Shaping a nanobody against enoyl-ACP reductase

The target was a bacterial enoyl-[acyl-carrier-protein] reductase from the Terrabacteria group, an enzyme of fatty acid synthesis, and the sequence used may cover only part of it. The site combined greasy helix surfaces with a short strand and nearby loops, edged by polar residues.

Target sequence: MKNYTTVGVSKAAVEALTRYLAVELAEKGIVVNAVSGGAVDTDALTHFPNRDELLADAANRTPAGRIVEAEDLANTVLFLLSKEAQMIRGQTIIVDGGISLLT

Starting nanobody: EVQLVESGGGLVQTGGSLRLSCTASGSISNYYLMGWYRQVPGTQYELVAGILSSGRTYYEDSVKGRFTISRDNAKNTLYLQMNSLKPEDTGMYYCAGVRGLIVVPSWGQGTQVTVSS

Here is the predicted structure of the unmutated complex.
């Protein structure tokens, strides 16, 4: 369900590892951050027969007025890897249109 | 673990062209962002060009119009076509991919590009 590609680690573990790697790799000039799409797993929703209703409900709850898409995350990652973002280090960036803030 | 191996570097005169290749030991379809970085020794890595899984591209301002990034998922290969090369393009070029939540690109060992006057 979650989009982690490795062993299923907790969100807290990802945040801690991100900070550790950011410090360890800084002297090599490598910038490290983490990016998360929040709690909505849009790929998993495509497998349910009522997916259109579920997606509409999520979009209505999202402050930005639509659910996050893979392109939104990729755009943030591209920025985080640019030279303009080189002072952003060890951060976990939530890209979800604000939906996680309503809980 | 997918390994990335760069090739195609070399010595070229100003105004010349090179095509860099990056071959993966496994599928690259899971990378939502792939790109080319370059480094002059002792400096920070610079993202030169990137390509998203959607096919959208990014280019650093100094290479726009001269460099073209592309990917071939069937061949597990990322390309960088470099035209109108300048001495300031000299550096070690690295292929990188991002597929996890932690944005640490997987890196190859690099291929040297040297542009002579």

Every structure and binding outcome here was computed from modelled interfaces, and none was measured. Residues are numbered sequentially along each chain, without an antibody scheme. Each design was built from, and compared with, the best one so far, called the parent sequence.

The first design changed L to V at position 33 in CDR1 and came out about level in the prediction. Leucine had rested against target L78, whereas valine met target A74 and V77. One hydrophobic contact seemed as good as another, and the parent sequence stayed.

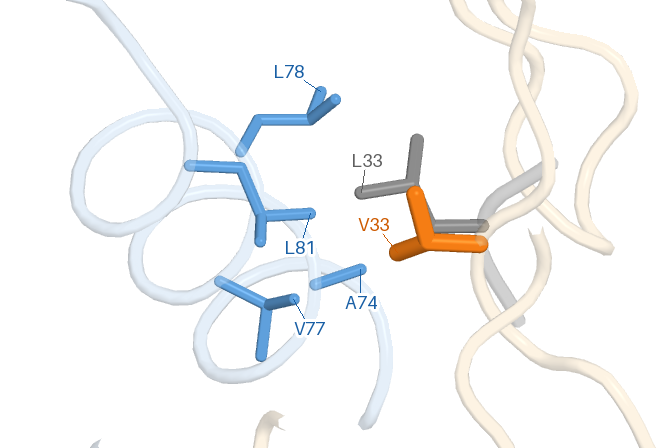
L to V at position 33 near target A74, V77 and L78, with the old side chain gray, the new one orange and target residues blue. Each close-up shows one of several predicted models, with close polar atoms joined by dashes; the description keeps to bonds found in a majority of the models.

Changing Y to G at position 58 in CDR2 underperformed in silico. The tyrosine had covered target L78, and the model could not place the glycine variant reliably. Losing a broad ring over an exposed leucine was a plausible cause.

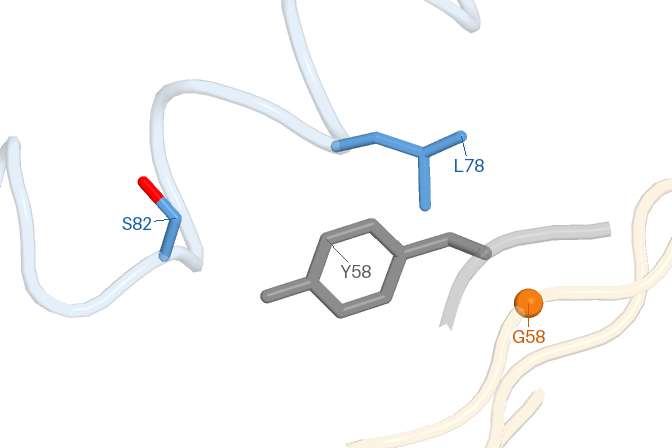
Y to G at position 58, with target L78 and S82.

For R to E at position 56, also in CDR2, the predicted effect was negative. Arginine had formed a salt bridge with target E71 and a hydrogen bond to target N75. No dependable pose emerged with glutamate, perhaps because it set like charges together.

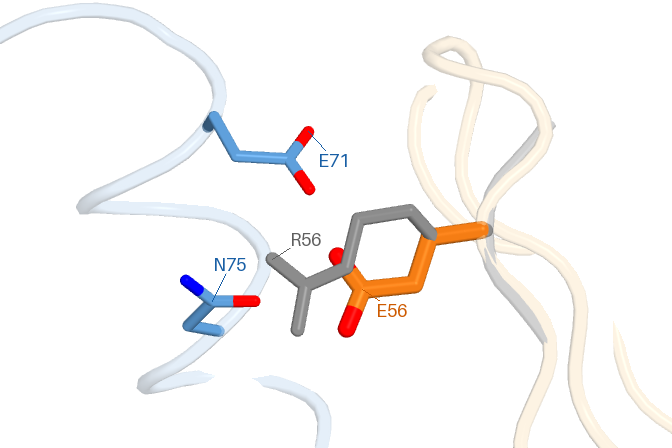
R to E at position 56, overlaid on the earlier pose, with target E71 and N75.

V to L at position 104 in CDR3 was predicted to stabilize the complex. Valine had touched target V32, while the longer leucine reached target L25, and binder V103 gained contact with target A34. The extra reach probably seated the loop better. This became the parent sequence.

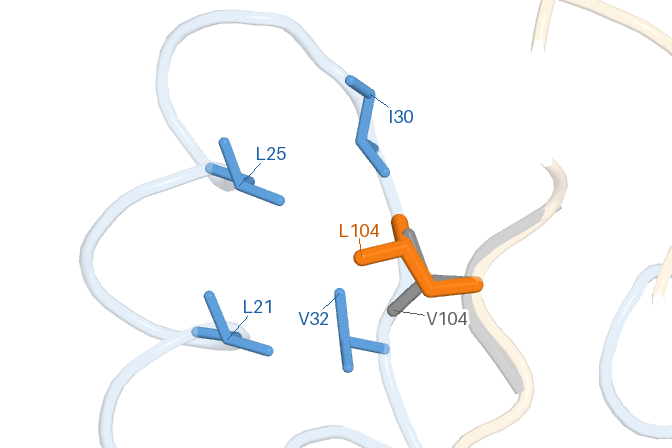
V to L at position 104, with target L21, L25 and V32.

On that background, L to V at position 33 made no appreciable difference in silico. The contact moved from target L78 to V77, binder V98 met target L81, and binder R56 lost its hydrogen bond to target N75. The change was not kept.

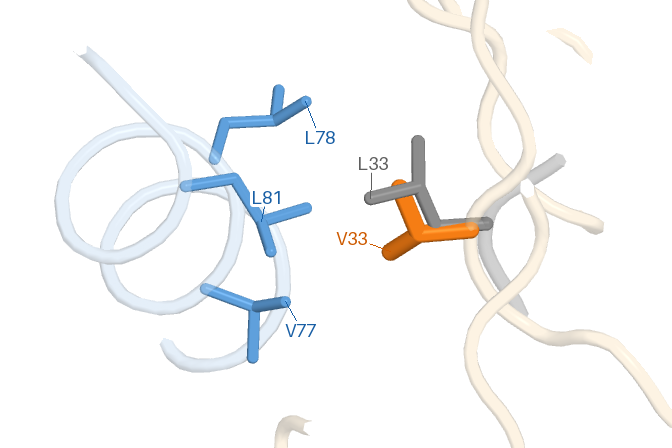
L to V at position 33, with target V77, L78 and L81.

The next design combined S to A at position 29 in CDR1 with R to K at 99 and L to G at 104 in CDR3. It came out far behind in the prediction, with no trustworthy pose. Only the leucine had been in steady contact, against target L25, making its removal the likeliest cause, though the changes were not separated.

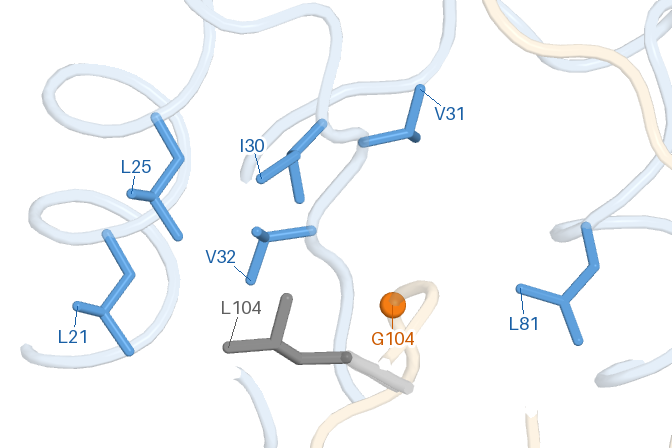
L to G at position 104, with target L21, L25 and V32.

V to T at position 103 in CDR3 was predicted to destabilize the complex severely. The valine had hydrogen-bonded through its backbone to target N33 and nestled among target A34, V35, V77 and L81. Threonine has nearly the same shape, yet gave no settled pose, suggesting that this hydrophobic niche could not accommodate a hydroxyl.

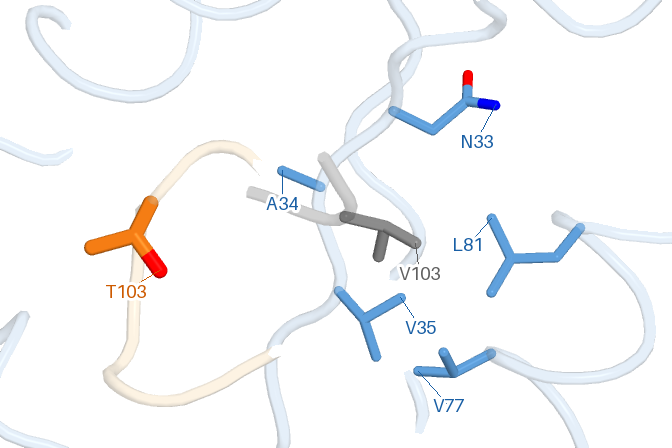
V to T at position 103, overlaid on the earlier pose, with target N33, V35, V77 and L81.

A CDR1 design with N to R at position 30, Y to F at 32 and L to V at 33 underperformed in silico. Binder N30 had lacked steady contacts, while Y32 and L33 had lain against target V77 and L78. The new pose was too uncertain to read. Since valine alone had been neutral, suspicion fell on the other changes or the combination.

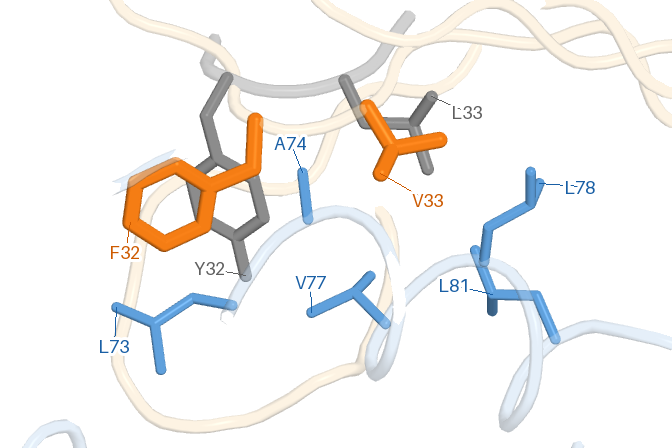
Y to F at position 32 and L to V at 33, with target A74, V77 and L78.

Together, S to A at position 29, Y to T at 32 and L to V at 104 had a strongly negative predicted effect. They removed the ring beside target V77 and the leucine reaching target L25, and no reliable pose remained. The starting nanobody had docked with valine at 104, so that reversal alone seemed an insufficient explanation.

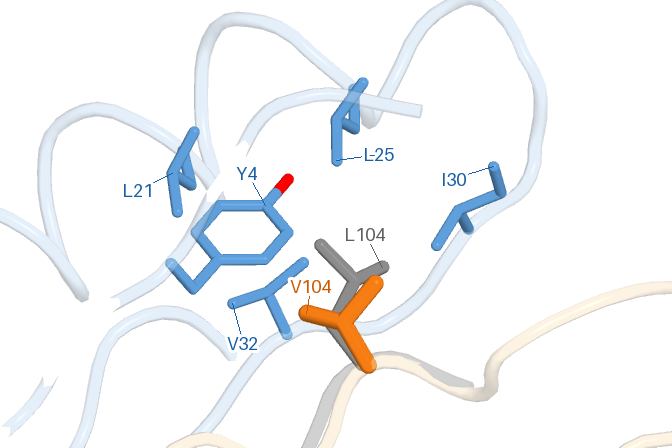
L to V at position 104, with target L21, L25 and V32.

Changing N to M at position 30, Y to T at 58 and I to Y at 102 touched every CDR and fell far behind in the prediction. Binder Y58 had covered target L78, and I102 had leaned on target L17 and L21. The variant could not be placed with confidence. A lost ring at one spot or added bulk at the other might have been responsible.

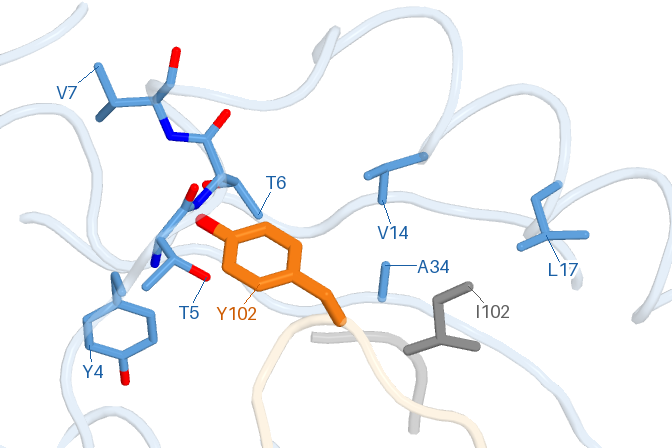
I to Y at position 102, overlaid on the earlier pose, with target V14, L17 and A34.

L to I at position 104 came out behind in the prediction. Isoleucine met target L21 and V32 instead of L25, and binder V103 lost contact with target A34. Like valine, isoleucine branches next to the backbone, so shape appeared to matter more here than greasiness.

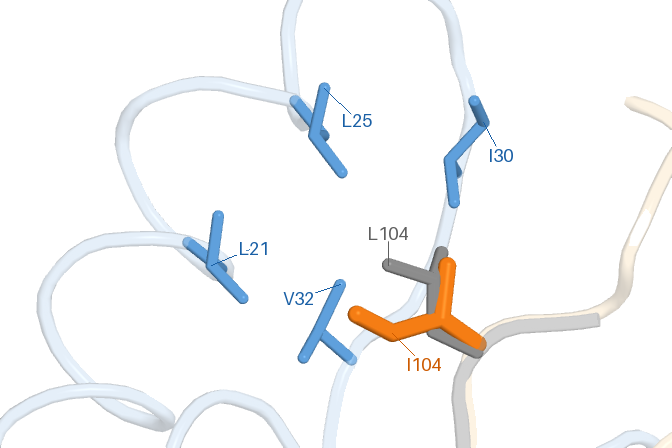
L to I at position 104, with target L21, L25 and V32.

A design with L to V at position 33, L to T at 52 in CDR2 and R to Q at 99 outperformed the parent sequence in silico by a wide margin. Valine traded target L78 for A74 and V77, threonine kept target A74 but released L78, and position 99 still had no steady partner. Elsewhere, framework residue L47 met target L81, and binder Y58 reached target S82 and hydrogen-bonded to E84. Smaller side chains may have let the nanobody settle closer, although no single change could be credited. All were carried forward.

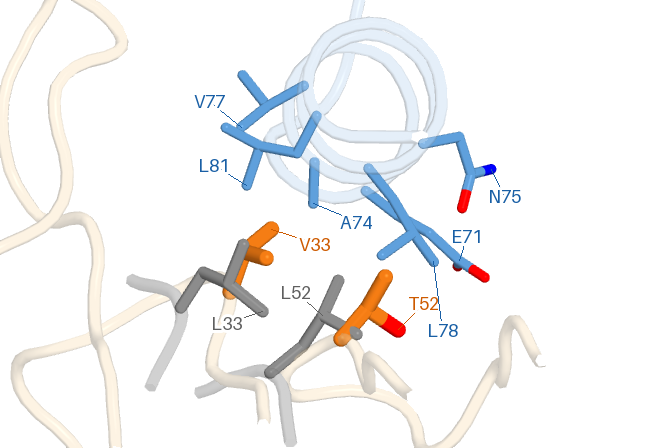
L to T at position 52 and L to V at 33, with target A74, V77 and L78.

Next came Y to F at position 31 in CDR1, with S to G at 54 and R to N at 56 in CDR2, and the predicted effect was positive. Position 31 made no steady contact either way. Glycine used its backbone to replace serine's hydrogen bond to target E71. Asparagine hydrogen-bonded to target N75, which arginine had merely touched in the parent sequence, and binder V33 picked up target L78. Compact residues seemed to suit this polar edge, and the set became the new parent sequence.

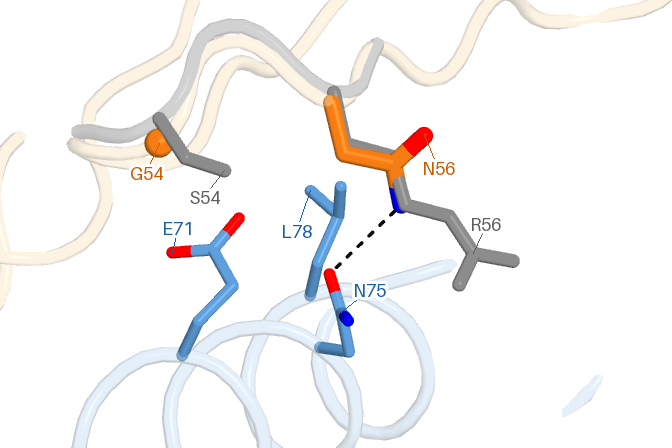
S to G at position 54 and R to N at 56, with target E71 and N75.

G to Y at position 54, with L to I at 101 and I to P at 102 in CDR3, underperformed heavily in silico. The pose shifted, and tyrosine lay against target A70, E71 and A74 without glycine's hydrogen bond. Position 102 left target L17 and L21, and the backbone bonds from binder 101 and 103 to target V35 and N33 disappeared. Proline, which restricts the backbone, may have disrupted that strand-like pairing.

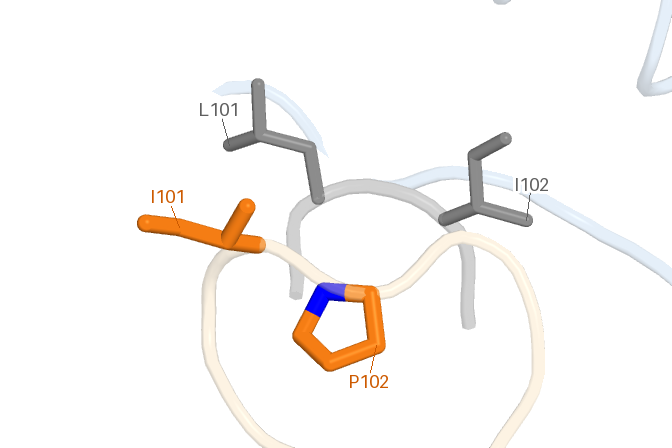
L to I at position 101 and I to P at 102, with the old binder overlaid on the new pose.

Within CDR2, T to D at position 52, G to E at 54 and T to D at 57 were predicted to destabilize the complex greatly. In the parent sequence, positions 52 and 54 had hydrogen-bonded to target E71, and 57 had only grazed target L78. Those contacts vanished, as did the bond from binder N56 to target N75, though aspartate 52 still touched target A74. Repulsion from E71 was a likely explanation.

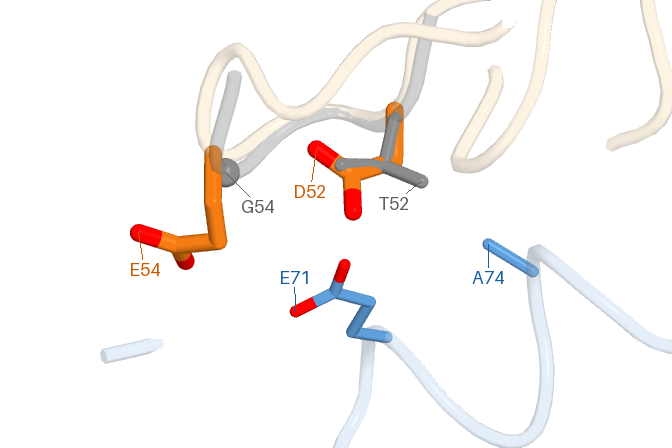
T to D at position 52 and G to E at 54, with the old binder overlaid on the new pose and target E71 and A74.

Changing L to W at position 101, I to R at 102 and V to A at 103 left the design far behind in the prediction. The pose moved, and these CDR3 positions lost their hold on the target's strand and on L17, L21, V77 and L81. Binder L104 and P105 also let go of target L25 and L81. Bulk, charge and a shrunken anchor probably all suited this surface poorly.

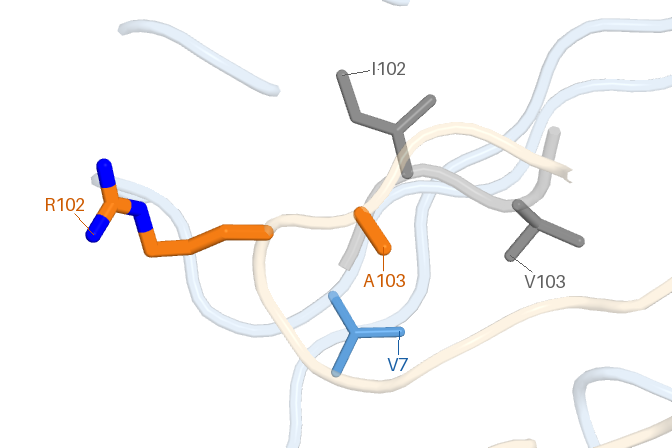
I to R at position 102 and V to A at 103, with the old binder overlaid on the new pose and target V7.

The best design overall carried F31, V33, T52, G54, N56, Q99 and L104. It came out far ahead of the start in the prediction, with a confidently modelled interface.

Final nanobody: EVQLVESGGGLVQTGGSLRLSCTASGSISNFYVMGWYRQVPGTQYELVAGITSGGNTYYEDSVKGRFTISRDNAKNTLYLQMNSLKPEDTGMYYCAGVQGLIVLPSWGQGTQVTVSS

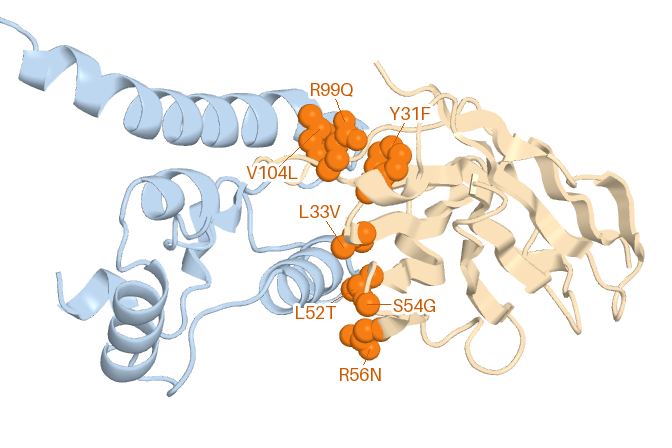
The final complex, with the target pale blue, the binder pale orange and side chains that differ from the start as orange spheres.

For this target, the predictions favored a hydrophobic CDR3 paired with the strand through the backbones of binder 101 and 103. That loop did best with isoleucine at 102, valine at 103 and leucine at 104, while P105 covered target L81. Against the helix bearing target A74, V77 and L78, the preferred arrangement was tyrosines at binder 32 and 58 with compact residues at 33 and 52. The polar edge at target E71 and N75 suited small, neutral hydrogen-bonding residues at binder 52, 54 and 56, though these were only gained in combination. The predictions argued against acids facing E71, a polar residue at 103, early branching at 104, stripping the ring from 58, and proline, charge or large rings around 101 and 102.